The target is the Lmo1973 protein from Bacilli.

Target sequence: MLPITLEQIELDVEVESPVDAIRAAGNLLVKTESASSDYVDAMVASYEKLGPYIVLAPHIAIPHARPEHGVKKQCMSIVRLKKPIKFGHPANDDVSLVIAIGGVDTNFHIKMLQALSELLTDEDKLKRLKTSTDKAEILCTINKEEK

Starting minibinder sequence: DTAEELAYKMIKAMLMLAFFDRFLKENPKYKPGEGEELIKLLEKEAKGDKEFQREMKKMMKKAKEKKNQ

In silico complex, binder last:
Amino acid sequence: MLPITLEQIELDVEVESPVDAIRAAGNLLVKTESASSDYVDAMVASYEKLGPYIVLAPHIAIPHARPEHGVKKQCMSIVRLKKPIKFGHPANDDVSLVIAIGGVDTNFHIKMLQALSELLTDEDKLKRLKTSTDKAEILCTINKEEK
Amino acid sequence: DTAEELAYKMIKAMLMLAFFDRFLKENPKYKPGEGEELIKLLEKEAKGDKEFQREMKKMMKKAKEKKNQ
């Protein structure tokens, strides 16, 4: 089960830059006391250092930083952009989903990354993430176990 | 990508942050370019770094253990 709540999902977010998109996703972690504002700054700094390296799947950026920069508990947020933005990735732009993650230890981090990878490669679930207008449906999709 | 391929990319991205910070500390005069050239440099340096490769193998082994259940 991924560590996300309704308060960590925002749809139709309007931003003008990759940095603003990362801050929008990171601020949901701060609002819910899952990470500090220093962690958001660290995610922005990581983008400024590594560029579009964080666009790990088509149209999906996954900003992250090292836990010691301010992760309070395992956490995740999803921001869906109203208008896709170029992060600069040669193959995966334009970005429409920004999924910030924060992990407190290696073993839990791996389980979170595995669950996220399964979500993002499930065609039907990914379609719901991209198109649903209901945060509760999105949360259900993220944490629903299919057999 | 398959779920396994994407998980590999995510684990690599996580480890690359720590590797890059260590690389810059050890190479204080280096001023990286942006985008593809930085990524190519980091991947080349990480490929030759024994600690990075050991951590990658360790984490991928843990990931495979869960998949087999």

All structures and all effects of sequence changes described here are computed predictions, not measurements.

## Trial 1: K62L

K62, in the binder's third helix, hydrogen-bonds to target N107 and rests against I110. Our model estimates that K62L leaves binding about the same, so the starting design remains the baseline. Leucine only grazes those two residues, which suggests that the lysine's hydrogen bond contributes little.

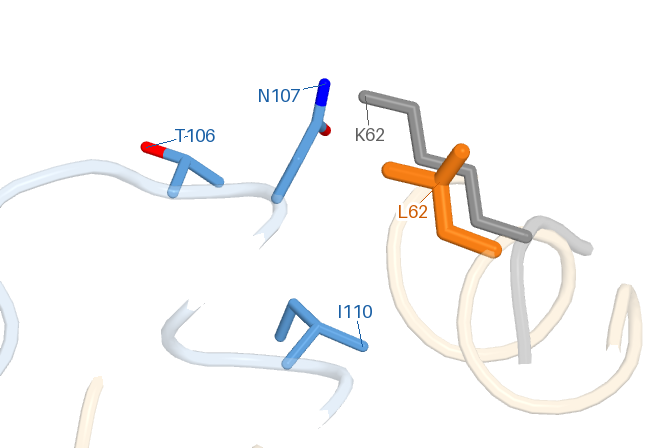
K62L beside target T106, N107 and I110, with the old side chain gray, the new one orange and target residues blue. In every panel, a dashed line is a polar contact in that particular model; the description keeps to bonds found in a majority of the models.

## Trial 2: L6M+K12Q

Both changes lie in the first helix, where L6 contacts target S117, L120 and T121, and K12 just reaches target Y53. The pair is predicted to leave the binder holding on far less tightly, and is dropped. No reliable bound arrangement emerges. Methionine may fit less well than branched leucine, but the lost lysine could also matter.

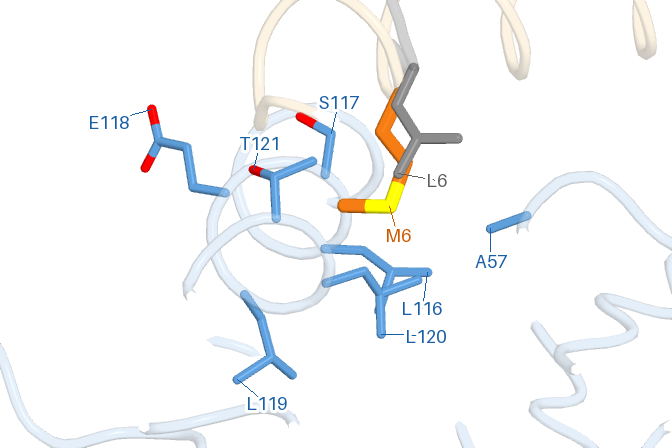
L6M overlaid on the baseline pose, with target A57, S117, L120 and T121 among its neighbors.

## Trial 3: M10F+I39Q

M10, in the first helix, nestles among target L56, I62, L113, L116 and S117, while I39, in the second, meets target Y53. In the prediction, M10F+I39Q strongly disfavors complex formation, and the baseline stands. The binder cannot be placed with confidence. A rigid ring may crowd the pocket, glutamine may be a poor partner for the tyrosine, or both.

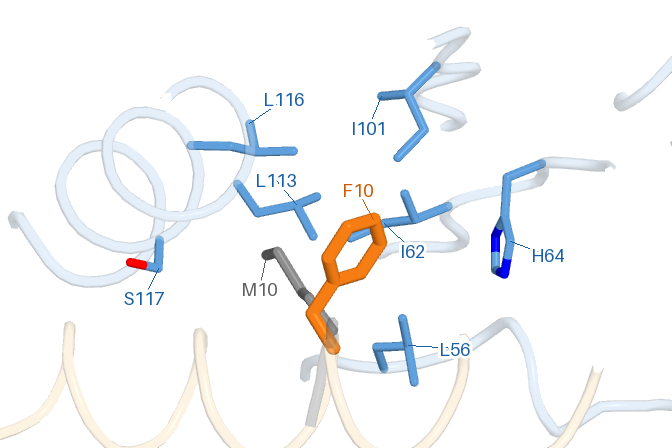
M10F overlaid on the baseline pose, near target L56, I62, L113, L116 and S117.

## Trial 4: A7E+D21P

In the first helix, A7 lightly touches target S117, and D21 forms salt bridges with target K49 and R66. The A7E+D21P variant's predicted engagement with the target fades sharply, so neither change is kept. There is no dependable structure to inspect. Proline removes the charge and can distort a helix, while glutamate may be too large at position 7.

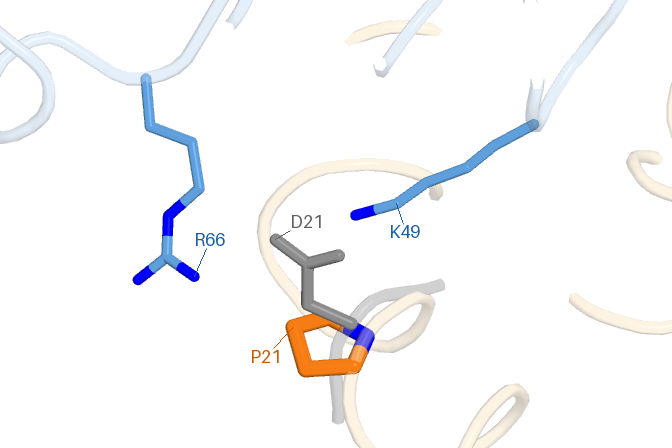
D21P overlaid on the baseline pose, beside target K49 and R66.

## Trial 5: M14Y+G33M

M14, in the first helix, lies against target H109. G33, in the following loop, has no steady partner. The predicted consequence of M14Y+G33M is strengthened binding, and this variant becomes the baseline.

Y14 keeps the H109 contact, and the backbones of binder M33 and K31 now hydrogen-bond to target K49, which gives up its salt bridge to binder D21. Replacing a flexible glycine may settle the loop against the target, although this trial cannot divide the credit between the two changes.

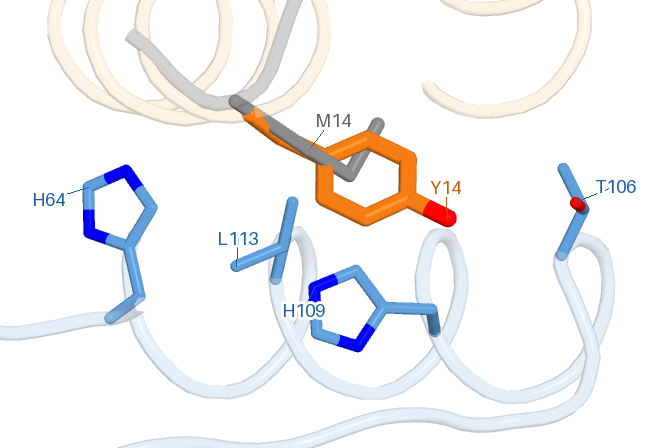
M14Y with target H64, T106, H109 and L113.

## Trial 6: I39L

In the baseline, second-helix I39 sits against target L50 and Y53. Our model estimates that I39L diminishes binding, so isoleucine stays. Leucine loses Y53 and only skims L50, and the bond from binder K31 to target K49 disappears. Since the two side chains are equal in size and similarly hydrophobic, the position of the branch probably matters.

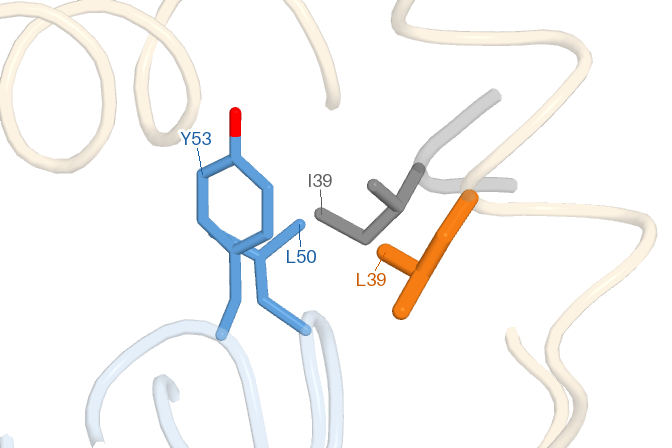
I39L with target L50 and Y53.

## Trial 7: K66I

K66, in the third helix, makes only glancing contact with target K111 and Q114. K66I is predicted to favor complex formation and joins the baseline. Isoleucine settles against target I110 and K111, and binder K62 adds packing with target N107. The gain plausibly comes from new nonpolar contact and from removing a positive charge beside a target lysine.

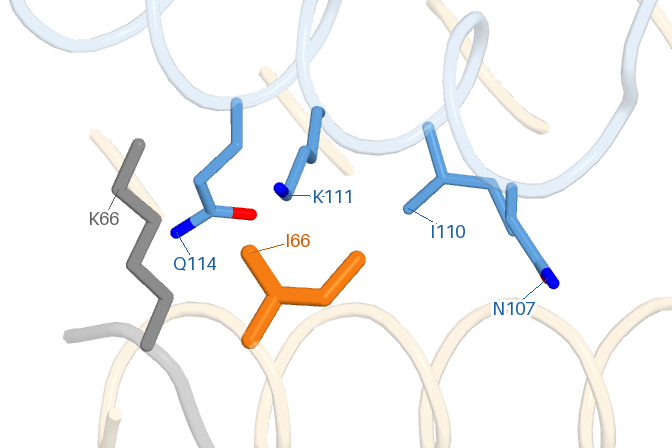
K66I with target N107, I110, K111 and Q114.

## Trial 8: D1M+F20K

D1, at the binder's N-terminus, brushes target T121, and first-helix F20 leans on target K49 and L50. The D1M+F20K variant's modelled engagement intensifies, and both changes are carried forward. M1 now contacts target A57, K20 retains L50, and binder M10 picks up target L56. Methionine may extend the hydrophobic surface while lysine's carbon chain partly replaces the ring, but neither effect is isolated.

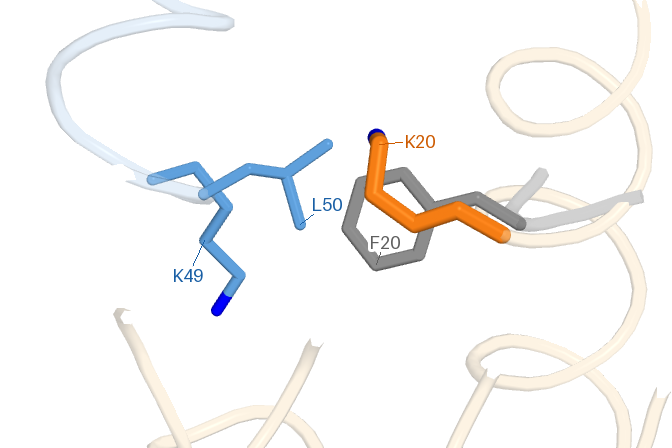
F20K with target K49 and L50.

## Trial 9: L17R+L42R

L17, in the first helix, is surrounded by target Y53, H64, A65 and R66. L42, in the second, scarcely reaches target L50. L17R+L42R is expected to leave the binder attached far less tightly, and is set aside. No trustworthy placement results. Burying a long, positive side chain beside target R66 is a plausible cause, though the second arginine may contribute.

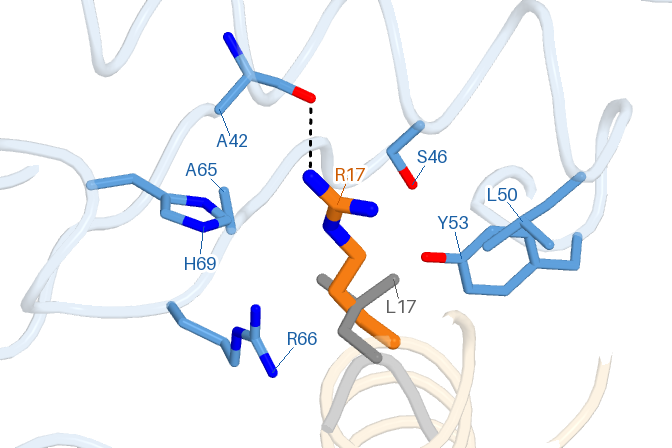
L17R near target S46, L50, Y53, A65 and R66.

## Trial 10: L38E

L38, in the second helix, presses against target K49 and L50. The computed consequence of L38E is greatly weakened binding, so leucine is retained. Glutamate loses L50 and hardly meets K49, and the backbone hydrogen bonds from binder K31 to target K49 and binder A13 to target H64 vanish. A nearby opposite charge apparently cannot make up for lost hydrophobic packing.

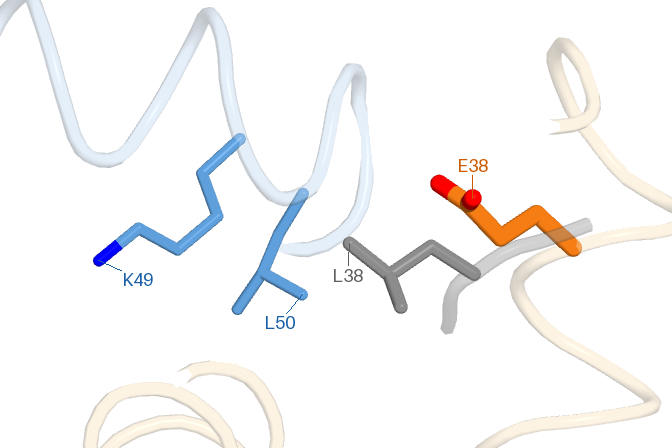
L38E with target K49 and L50.

## Trial 11: K31E

Loop residue K31 hydrogen-bonds through its backbone to target K49. Our model estimates that K31E does not appreciably change binding, and the baseline stays. E31 makes the same bond, probably because a main-chain contact depends little on the side chain's charge.

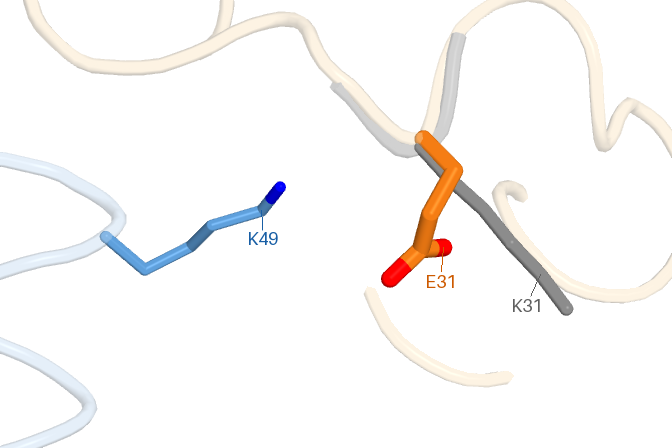
K31E with target K49.

## Trial 12: Y14K

Y14, in the first helix, rests on target H109. Y14K is predicted to leave the binder holding about as tightly, and is not adopted. Lysine keeps that contact, although binder A13 loses its bond to target H64 and binder L17 parts from target R66. An aromatic ring seems unnecessary here.

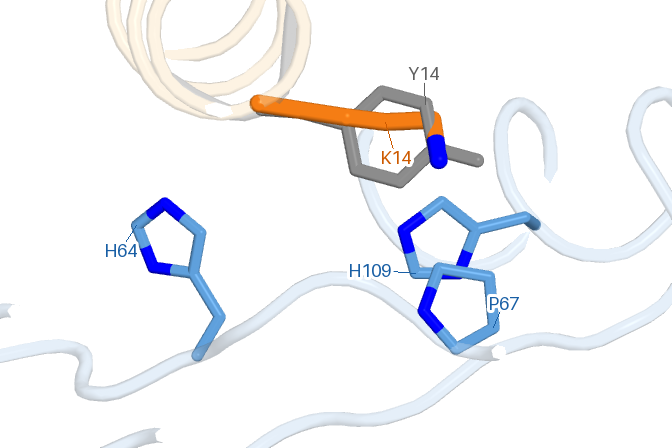
Y14K with target H64, P67 and H109.

## Trial 13: K20I+M33D

First-helix K20 contacts target L50, and the backbone of loop residue M33 bonds to target K49. In the prediction, K20I+M33D strongly disfavors complex formation, so the baseline holds.

I20 touches both K49 and L50, but D33 has no steady contact, and binder K31, G35 and L38 all let go of K49. A restored salt bridge from binder D21 to that lysine does not compensate. Aspartate may rearrange the loop, though a role for K20I cannot be excluded.

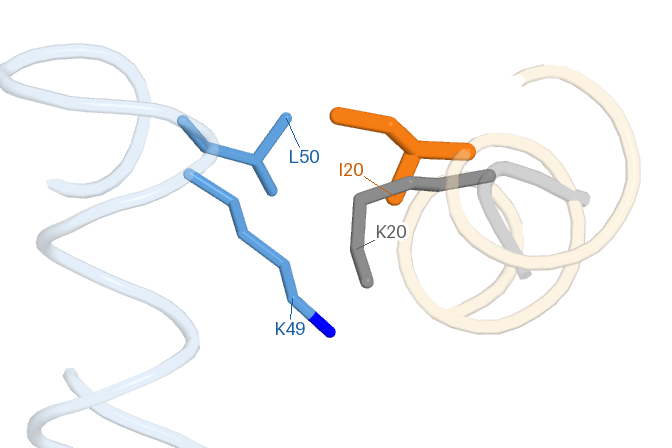
K20I with target K49 and L50.

## Trial 14: P32W

Loop residue P32 sits at the edge of contact with target K49. The P32W variant's predicted engagement remains steady, and proline stays. Tryptophan also only grazes K49, so its large ring apparently finds no useful surface to cover.

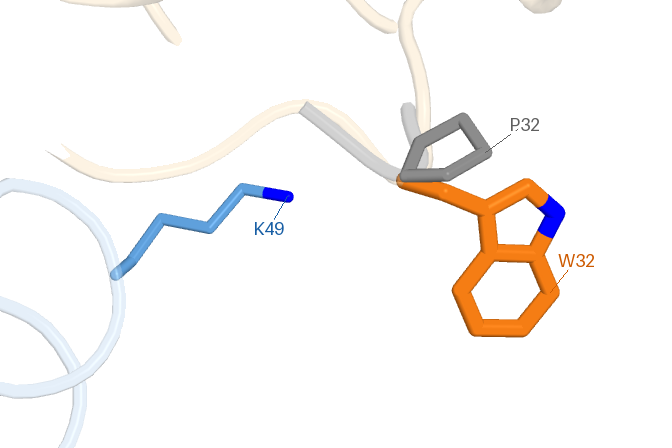
P32W with target K49.

## Trial 15: M33I

M33 supplies one of the loop's backbone hydrogen bonds to target K49. The expected consequence of M33I is preserved binding, and the baseline is unchanged. Isoleucine keeps the bond, suggesting that either hydrophobic residue supports a suitable loop shape.

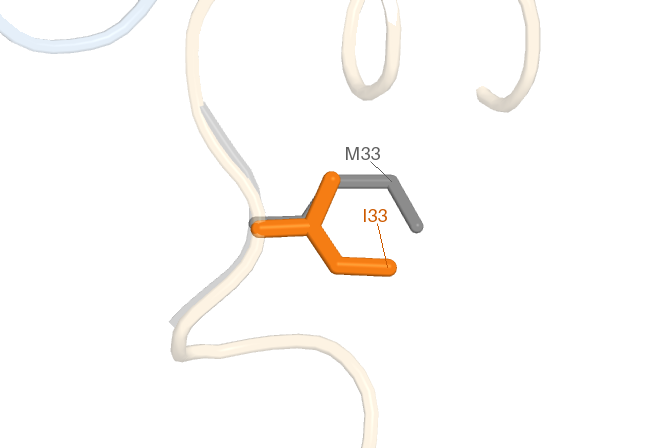
M33I, with no target residue near enough to be drawn.

## Trial 16: K31A+E34M

In the same loop, K31 bonds through its backbone to target K49, while E34 skims target E48 and K49. Our model estimates that K31A+E34M makes little difference to binding, and neither change is kept. A31 preserves the bond, as a backbone interaction allows. M34 adds packing against K49 without an evident net benefit.

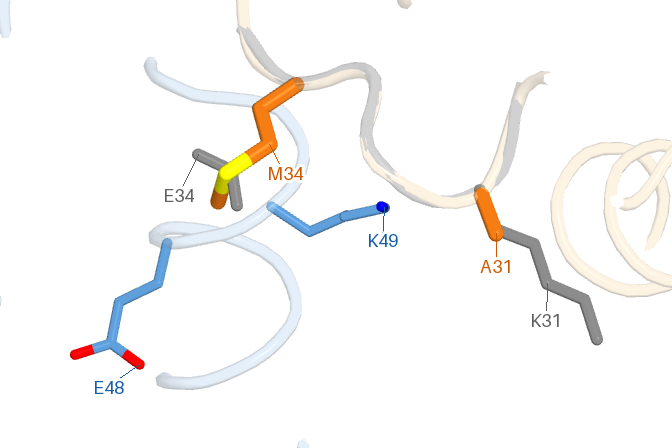
K31A+E34M with target E48 and K49.

## Trial 17: Y14T

Here first-helix Y14, which contacts target H109, becomes a small polar residue. Y14T is predicted to leave the binder bound about as tightly, and tyrosine remains. Threonine only brushes target H64, H109 and L113. Together with Y14K, this suggests that close packing on H109 is dispensable.

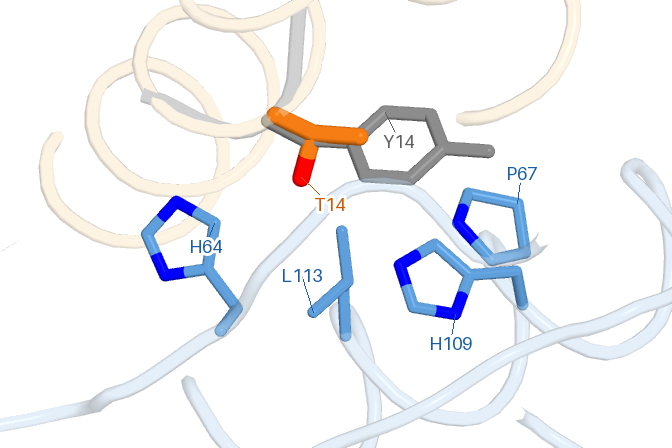
Y14T with target H64, P67, H109 and L113.

## Trial 18: A3G

A3, early in the first helix, touches target E118 and makes a backbone hydrogen bond to target S117. As modelled, A3G leaves complex formation essentially unaffected and is not carried forward. Glycine keeps the bond and loses the E118 contact, so the methyl group seems to add little.

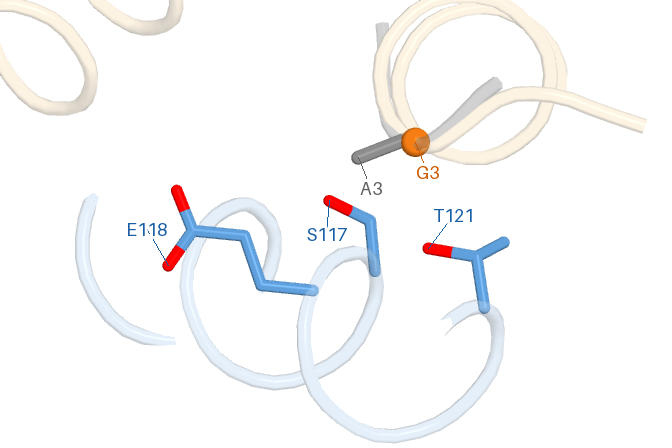
A3G with target S117, E118 and T121.

## Trial 19: M10Q

First-helix M10 occupies the pocket formed by target L56, I62, L113, L116 and S117. The predicted consequence of M10Q is preserved binding, and the baseline keeps methionine.

Glutamine still contacts L56, I62 and L113, and hydrogen-bonds to S117 and the L113 backbone. The binder's backbone bond to S117 shifts from A3 to A7. A flexible polar side chain of similar length probably fits because its amide finds partners.

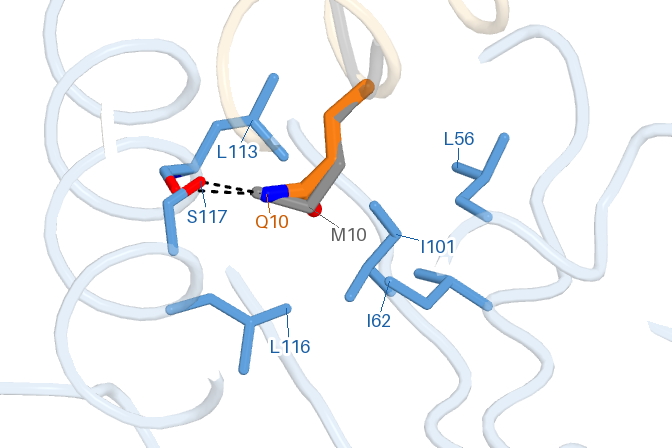
M10Q with target L56, I62, I101, L113, L116 and S117.

## The best design and what the target favors

The best design of the series carries D1M+M14Y+F20K+G33M+K66I. It is predicted to bind far better than the start, with a confidently modelled interface.

Final sequence: MTAEELAYKMIKAYLMLAFKDRFLKENPKYKPMEGEELIKLLEKEAKGDKEFQREMKKMMKKAKEIKNQ

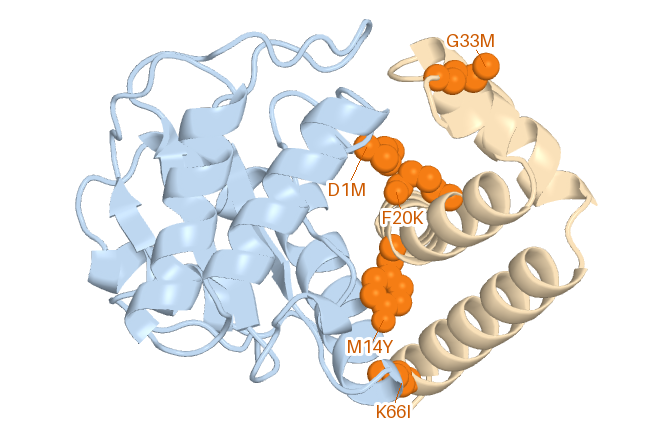
The whole final complex, with the target pale blue, the binder pale orange and side chains that differ from the start as orange spheres.

The predictions favor a first helix that lays L6, M10, A13 and L17 along the target surface running from L120 through L56 to Y53, with binder D21 paired to target R66. Position 10 accepts a slender, flexible side chain, either methionine or glutamine. In the second helix, single changes give the clearest preferences: leucine over glutamate at 38, against target K49 and L50, and isoleucine over leucine at 39, against target L50 and Y53.

They also favor a loop whose backbone at 31, 33 and 35 engages target K49, with methionine or isoleucine at 33. At the binder's ends, isoleucine at 66 suits target I110 and K111, and methionine at 1, tested only alongside F20K, reaches target A57. Binder positions 3, 14, 31, 32, 34 and 62 tolerate the replacements tried.

Besides L38E and I39L, the predictions argue against L6M+K12Q, M10F+I39Q, A7E+D21P, L17R+L42R and K20I+M33D. Blame within each pair is unresolved, but the likely hazards are crowding the pocket, burying charge, putting proline in a helix and pulling the loop away from target K49.